# Redesigning a nanobody against a HepT-like protein

The target is a HepT-like domain-containing protein from Anaerolineales.

Target sequence: MTGNPHALAARISRHLHDVEQVVHHSEEVNREAIKRDDKIYFEALALNLHSFYLGVERIFEDIARTIDQEIPAGSDWHRLLLQQMASDMPPVRPAIISETTYHCLDEFRRFRHVIRHGYTTHLKIKSVKELATSLHDCFTAVHQDLNNFIEFLHQLAND

Starting nanobody, numbered sequentially along the chain: EVQLVESGGGVVQPGGSLRLSCAASGSDLSIFLSAWYRQAPGKQRELVALILDDGTTASADSVKGRFTISRVNAKDTVYLQMNSLRPEDTALYYCYMFITRRGREADYWGQGTLVTVSS

Co-folded model of the target and the binder:
């Protein structure tokens, strides 16, 4: 049995709005980073790009906890959670995200590793710029998929 | 549940100094990165300084030589020593921390502490 579908839908909507604000801020920081000759703006951009993924992942954790009632554990849990969201889980729910969304989010997920190692050894500014270029389209894909899932939740609650 | 609590803001004359502090509450925290951001009215929030768990720091060119970020050995409290303050440093200052807890990563923001530099 799942939790209250209306409550989950409301939480997803709220957190998705927060993620949208992170995306808008990241785009502003990207413009400043390009304009200035100050490396710290690329460091700030890297933090914002990671915050985007953490915000999306928080939504996925809520879905896994509330609907799937199974959250991946162990050192590889980030990868497993993303794979879980891309998988159908009959009869409980359809896939949360499309294959397109999975692939773009996977780039941001792997960037987590770059941030942790890049700040302790060397930040790869080229990688930061490449990921920033994909941010808008990736958020658009995530936004569409999660709104489709919100509609699923509304239908489930009205059943 | 992790909460960040800032303190040390206030009103100061140009050329003065302030020391901001930020403490993370909670158990079993592994803080990878701590940072201070600031936001002046009508402007976007900007990164001022950061410090990693290995002690590596970085700061914005606008504050280099004047602001120093540091932390205590317990890694749960971070400081921003602000010297030679200028009116343009007036802003709401936010603490940010990137924390791993039980293998789960998340970022956290404080509520902000106001710094006003005016005569």
């Amino acid at each position: 049995m799942t939790g209250n579908p209306h409550a989950l839908a409301a939480r997803i909507s709220r957190h998705l709005h927060d993620v949208e604000q992170v995306v808008h801020h990241s785009e502003e920081v990207n413009r400043e980073a390009i304009k200035r000759d100050d490396k710290i703006y690329f460091e700030a951009l890297a933090l914002n790009l990671h915050s985007f993924y953490l915000g999306v992942e928080r939504i996925f954790e809520d879905i896994a906890r509330t609907i799937d009632q199974e959250i991946p554990a162990g050192s590889d849990w980030h990868r497993l959670l993303l794979q879980q969201m891309a998988s159908d889980m009959p009869p409980v729910r359809p896939a949360i995200i499309s294959e397109t969304t999975y692939h773009c989010l996977d780039e941001f997920r792997r960037f987590r590793h770059v941030i942790r190692h890049g700040y302790t050894t060397h930040l790869k500014i080229k990688s930061v710029k490449e990921l920033a270029t994909s941010l808008h389209d990736c958020f658009t894909a995530v936004h569409q998929d999660l709104n489709n899932f919100i509609e699923f939740l509304h239908q489930l609650a009205n059943d | 549940e992790v909460q960040l609590v800032e303190s040390g803001g206030g009103v100061v004359q140009p050329g003065g100094s302030l020391r901001l502090s930020c403490a993370a509450s909670g158990s079993d925290l592994s803080i990878f990165l701590s940072a201070w951001y600031r936001q002046a009215p009508g402007k976007q929030r900007e990164l001022v300084a950061l410090i990693l768990d290995d002690g590596t720091t970085a700061s914005a060119d606008s504050v280099k030589g004047r602001f120093t970020i540091s932390r205590v050995n317990a890694k749960d409290t971070v400081y921003l020593q602000m010297n030679s303050l200028r009116p343009e440093d007036t802003a709401l200052y936010y603490c940010y921390m990137f924390i791993t807890r039980r293998g789960r990563e998340a970022d956290y923001w404080g509520q902000g502490t106001l710094v006003t530099v005016s005569s």

All structures and outcomes here come from computational predictions of the binding interface, and none has been measured.

## The charged residues of CDR3

Round 1 makes the mutation Arg104His, and the variant is predicted to bind far more weakly than its parent, the starting nanobody. Binder Arg104 forms a salt bridge with target Glu61, hydrogen bonds to the backbone of Pro72 and lies against Trp77. With histidine, no reliable binding pose emerges. This shorter, mostly neutral side chain probably lacks both the reach and the charge to replace arginine, which stays.

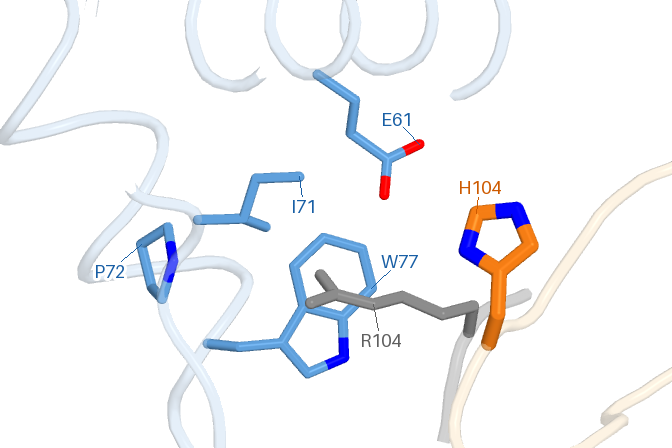
Arg104His laid onto the parent's pose, with the old side chain gray, the new one orange and target Glu61, Ile71, Pro72 and Trp77 blue. These views use one predicted model apiece and draw its polar contacts as dashes; the discussion ignores those that don't recur across predictions.

In round 2, Glu105Gln is also predicted to bind far worse. The binder's glutamate forms salt bridges with target Arg112 and Arg116, whereas the glutamine variant cannot be placed with confidence. Because the amide keeps nearly the same shape, the lost negative charge is the likely cause. The parent is unchanged.

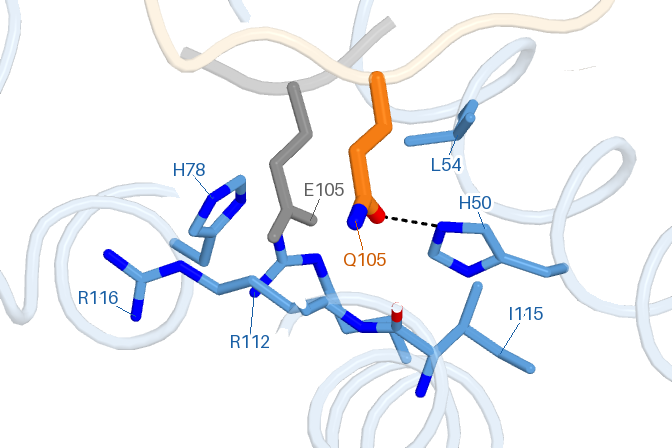
Glu105Gln, with target His50, Leu54, His78, Arg112, Ile115 and Arg116.

## The edge of CDR2 and the base of CDR3

Round 3 tries Leu50Phe in CDR2, and predicted binding is much weaker. Binder Leu50 only grazes target Glu43 and Tyr119, yet phenylalanine leaves the complex without a convincing pose. Such light contacts do not explain the loss, although a rigid ring may be hard to accommodate here. Leucine is kept.

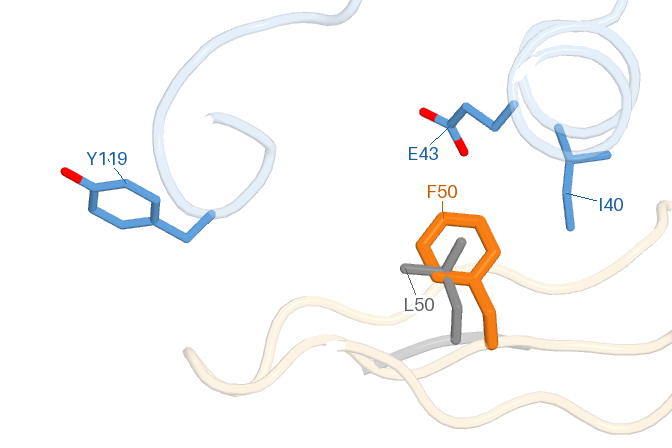
Leu50Phe, with target Ile40, Glu43 and Tyr119.

Asp107Asn, in round 4, is predicted to bind far more weakly and is discarded. In CDR3, Asp107 hydrogen bonds to target Ser51 and rests against Leu54; the asparagine variant has no dependable placement. An amide can still form hydrogen bonds, so the result suggests that this site prefers a carboxylate, the stronger acceptor.

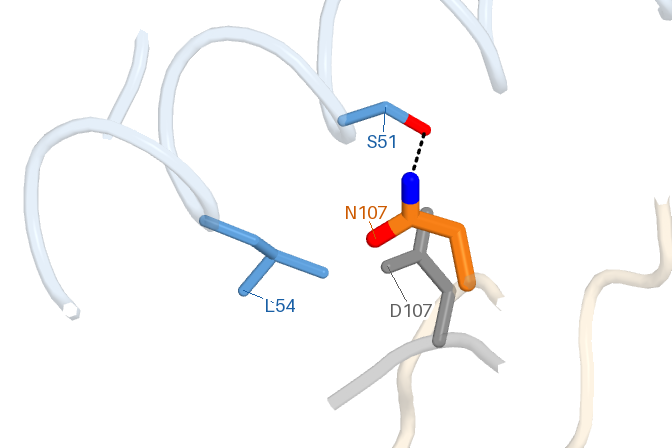
Asp107Asn, with target Ser51 and Leu54.

Round 5 introduces Ala58Val in CDR2, which is predicted to bind much worse. The alanine makes only glancing contact with target Ile40 and Glu43, and with valine the pose becomes uncertain. A branched side chain may crowd this edge, though no contact demonstrates it. The starting nanobody remains the parent.

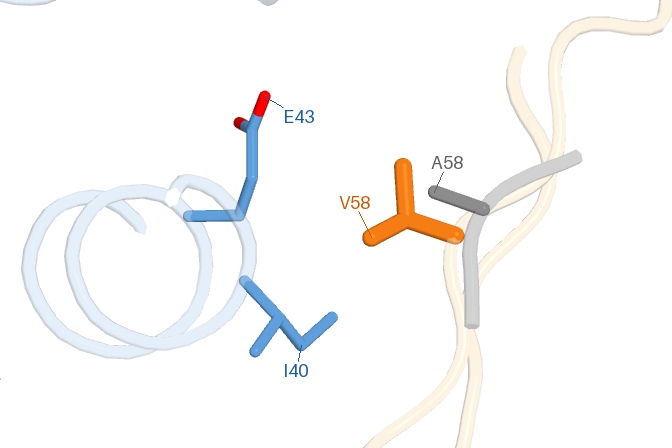
Ala58Val, with target Ile40 and Glu43.

## Around target Glu43 and Leu47

Round 6 combines Leu33Ile+Leu52Arg, and the pair is predicted to bind more tightly. In CDR1, Ile33 sits against target Leu47 as leucine does. In CDR2, Leu52's contact with target Tyr119 gives way to an arginine that forms a salt bridge with Glu43 and both touches and hydrogen bonds to Thr120. Binder Phe98 gains contact with target Ile115, while framework Glu46 and Asp61 lose their hydrogen bonds to target Tyr41 and Asp38.

The new charge pair is a plausible source of the gain, but this round cannot separate the mutations. Both pass into the new parent.

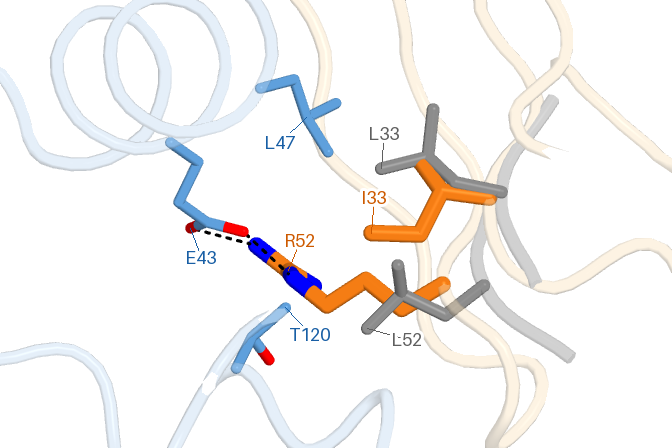
Leu33Ile+Leu52Arg, with the old binder laid onto the new pose beside target Glu43, Leu47 and Thr120.

In round 7, Tyr96Asn is predicted to bind better and is carried forward. The CDR3 tyrosine leans on target Leu47, whereas asparagine makes no persistent contact with the target. Binder Phe98 now meets that leucine and leaves target Ile115. Removing a bulky ring may let its neighbor settle more favorably, which would explain how giving up a contact can help.

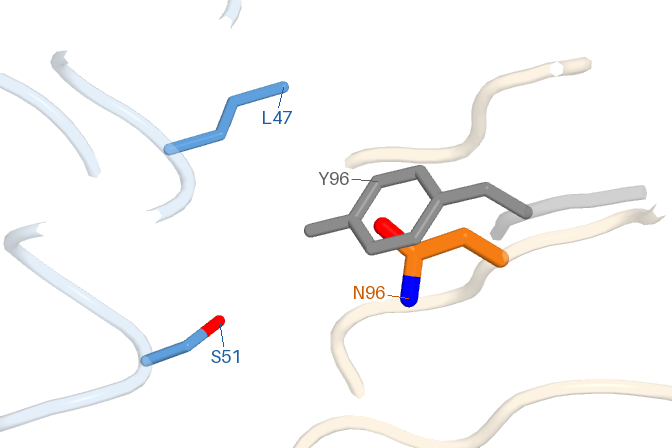
Tyr96Asn, with target Leu47 and Ser51.

Round 8 makes Arg52Leu+Asp53Ser, which is predicted to bind far worse, so neither mutation is kept. In the parent, Arg52 pairs with target Glu43 and touches Thr120, while binder Asp53 brushes target Arg116. The variant adopts a different pose, with Leu52 against target Val29 and Ala44 and Ser53 just reaching target His25. Losing the salt bridge may contribute, but the starting design holds its pose with Leu52, so the serine or the changed background may matter too.

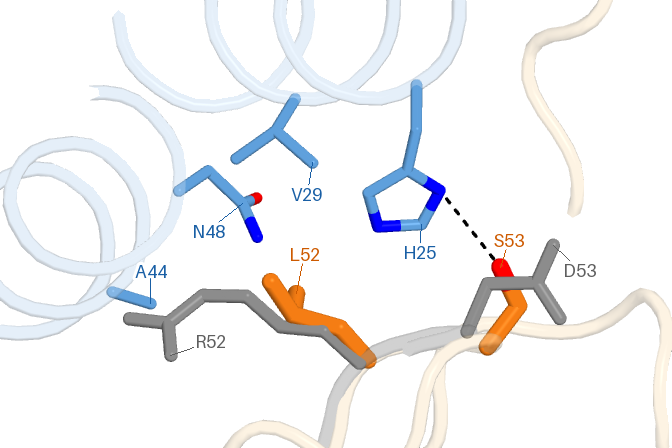
Arg52Leu+Asp53Ser, with the old binder laid onto the new pose beside target His25, Val29, Ala44 and Asn48.

## CDR1 at target Arg116

With Phe32Glu in round 9, the nanobody is predicted to bind more tightly. Phenylalanine lies against target Arg116; glutamate preserves that contact and adds a salt bridge. Binder Glu105 also gains packing against target His50 and Leu54. An acid appears to complement this basic patch better than an aromatic ring does, and the variant becomes the parent.

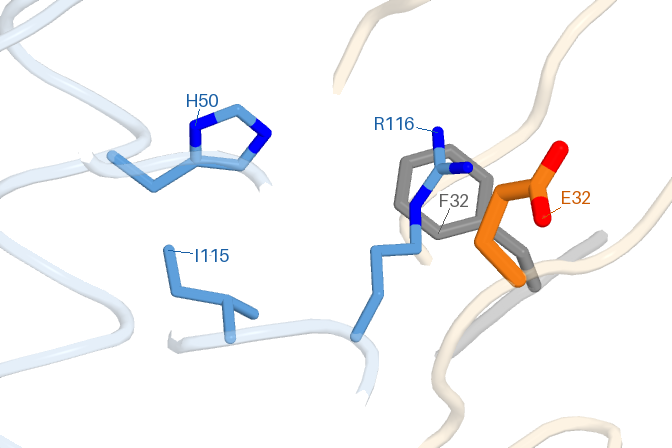
Phe32Glu, with target His50, Ile115 and Arg116.

## The helical face from target Glu43 to Leu54

Round 10 tests Phe98Met, and the variant is predicted to bind more weakly. The CDR3 ring spans target Leu47, His50 and Leu54, but methionine reaches only Leu47 and His50. Although also hydrophobic, a narrow, flexible chain seems to cover this surface less well. Phe98 stays.

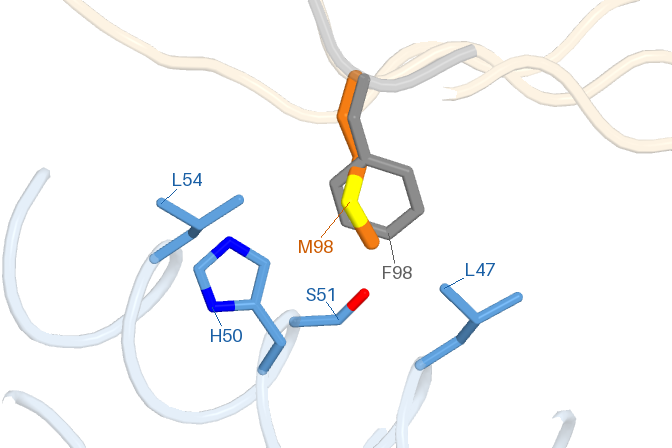
Phe98Met, with target Leu47, His50, Ser51 and Leu54.

Round 11 repeats Leu50Phe on the current parent, and it is predicted to bind worse, though the penalty is smaller than in round 3. Either side chain contacts target Glu43. With the ring, however, binder Ile33 loses target Ile115, binder Ala58 loses target Glu43, and binder Arg52 comes near the like charge of target Lys124. The added bulk probably disturbs its neighbors, and leucine is again retained.

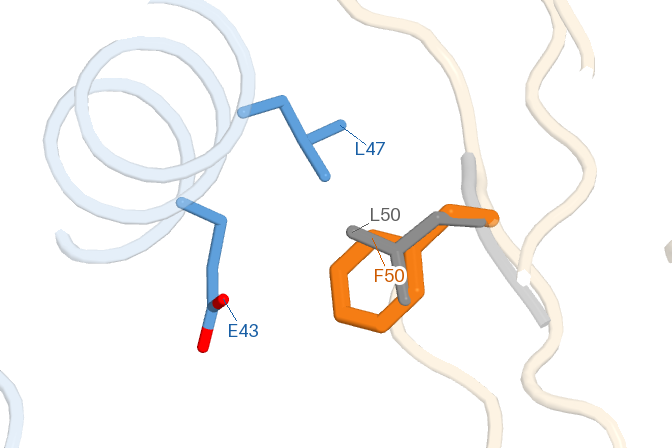
Leu50Phe, with target Glu43 and Leu47.

Arg52Asn, in round 12, is predicted to bind far more weakly. Arginine links target Glu43, through a salt bridge, to the backbone of Ile115, through a hydrogen bond, and also touches Gly118. Asparagine keeps only the Gly118 contact. The pose shifts, and binder Ile33, Ala58 and Ala60 part from target Ile115, Glu43 and Ile40, respectively. This single mutation supports an anchoring role for the long, positive side chain, which is kept.

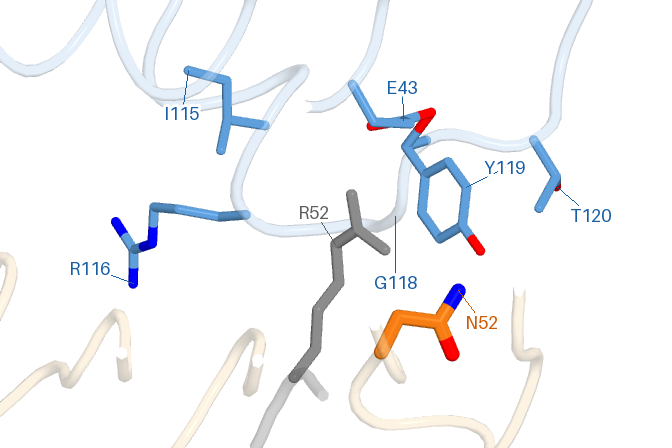
Arg52Asn, with target Glu43, Ile115, Arg116, Gly118, Tyr119 and Thr120.

## The target's basic patch and Trp77

Round 13 brings Glu32Lys+Ile33Asn, and predicted binding is about the same. Lys32 gives up the salt bridge and scarcely reaches target Arg116. Asn33 keeps contact with target Leu47, loses Ile115 and hydrogen bonds to Arg116. As the pose shifts, binder Tyr37 and Arg45 meet target His25, and binder Glu46 forms a salt bridge with target Arg36. Meanwhile, binder Leu47 and Ala58 leave target Glu43, and binder Arg52 leaves target Gly118.

Gains may offset losses here, so the result does not show that reversing the charge alone is harmless. The parent stands.

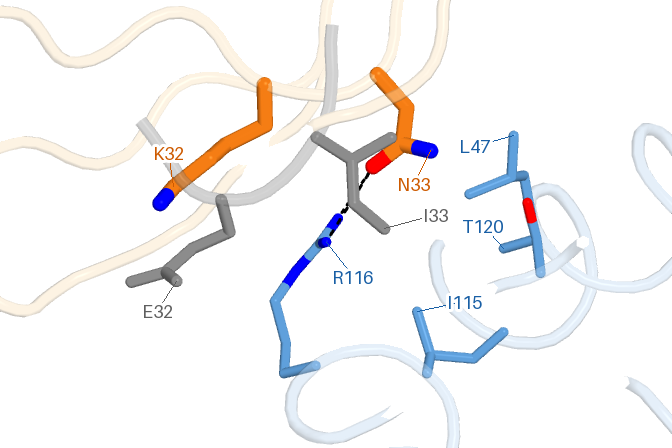
Glu32Lys+Ile33Asn, with target Leu47, Ile115, Arg116 and Thr120.

In round 14, Gly103Met is predicted to bind about as well as the parent. Both residues make a backbone hydrogen bond with target Trp77, and methionine adds no new contact. An interaction made through the main chain can be indifferent to the side chain, as it seems to be at this CDR3 position. Glycine remains.

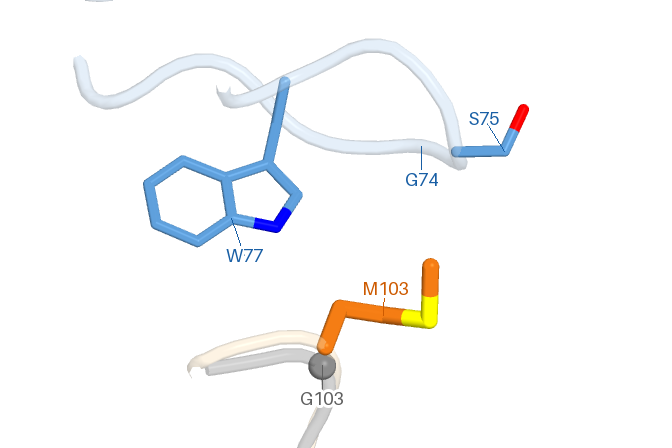
Gly103Met, with target Gly74, Ser75 and Trp77.

Round 15 substitutes Glu105Phe, which is predicted to bind worse and is dropped. Glutamate hydrogen bonds to target His50, lies against His50 and Leu54, and pairs with Arg116. Phenylalanine offers only packing, against target Leu54, Arg112 and Ile115, while binder Arg52 and Ala58 lose their contacts with target Gly118 and Glu43. Together with round 2, this suggests that neither similar shape nor added hydrophobic surface makes up for the charge.

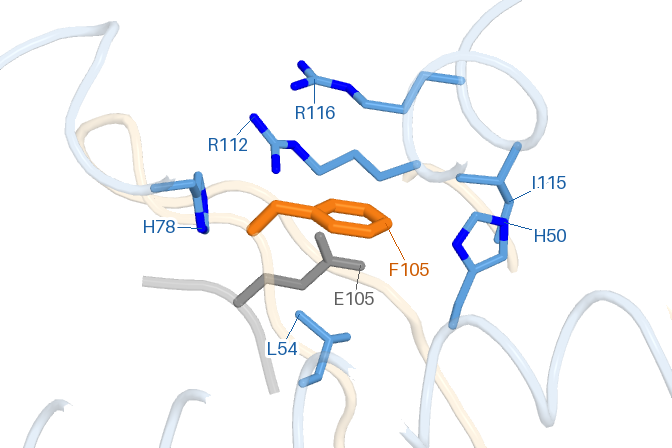
Glu105Phe, with target His50, Leu54, His78, Arg112, Ile115 and Arg116.

## CDR3 around target Ser51

Asp107Glu, in round 16, leaves predicted binding essentially unchanged and is not adopted. The longer acid still hydrogen bonds to target Ser51. Elsewhere, framework Gln44 gains a hydrogen bond to target Glu28, and binder Arg52 approaches the positive charge of target Lys124. Set beside round 4, the result implies that charge matters more than length at position 107.

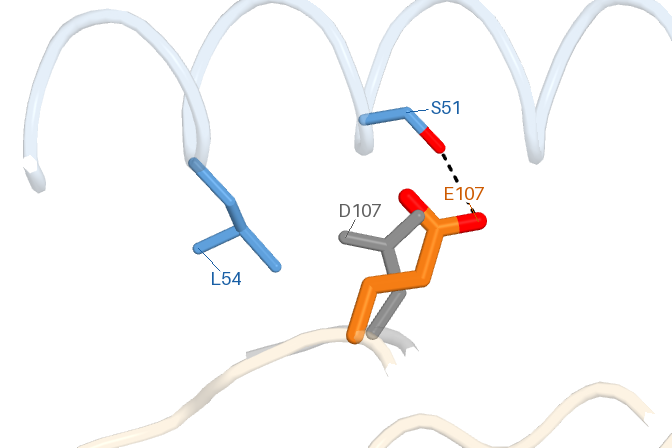
Asp107Glu, with target Ser51 and Leu54.

Round 17 makes Phe98Val, and the variant is predicted to bind more weakly. Valine retains contact with target His50 but misses Leu47 and Leu54. The binder's own Leu47 now meets target Leu47, while binder Glu105 loses its packing against target His50. Like methionine, valine apparently covers too little of the helix, so phenylalanine is kept.

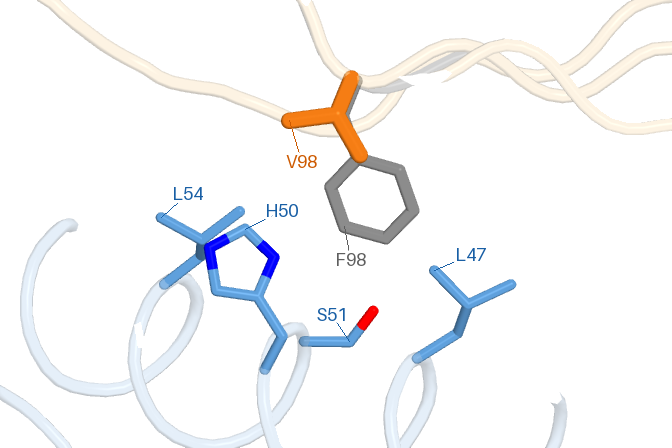
Phe98Val, with target Leu47, His50, Ser51 and Leu54.

## The interface as a whole

The best design is the parent established in round 9. It carries Phe32Glu+Leu33Ile+Leu52Arg+Tyr96Asn, has a confidently modeled interface and is predicted to bind far more tightly than the starting nanobody.

Final sequence: EVQLVESGGGVVQPGGSLRLSCAASGSDLSIEISAWYRQAPGKQRELVALIRDDGTTASADSVKGRFTISRVNAKDTVYLQMNSLRPEDTALYYCNMFITRRGREADYWGQGTLVTVSS

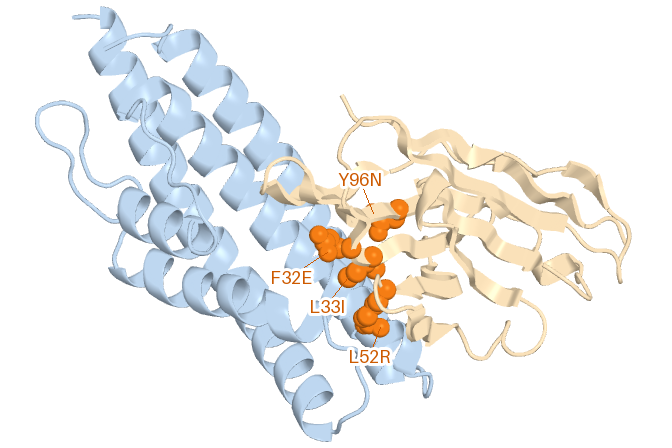
The final complex, with the target pale blue, the binder pale orange and the side chains that differ from the start as orange spheres.

The predictions favor a binder that surrounds a hydrophobic center with complementary charges. Long, positive side chains suit binder positions 52 and 104, where arginines reach target Glu43 and Glu61 and also hydrogen bond to the target's backbone. Glutamates suit positions 32 and 105, facing target Arg116, and either acid serves at 107, beside target Ser51.

At the center, the favored arrangement is a broad ring at binder position 98, covering target Leu47, His50 and Leu54, with asparagine in place of the bulkier tyrosine at 96. Binder Ile33 adds packing against target Leu47 and Ile115, although its own contribution is never isolated. Position 103 works through its backbone and accepts methionine as readily as glycine.

The changes to avoid, on these predictions, are neutralizing the acids at binder positions 105 and 107, replacing either anchoring arginine with a shorter, uncharged residue, shrinking the ring at 98, and adding bulk at 50 or 58, where light contact does not necessarily mean spare room.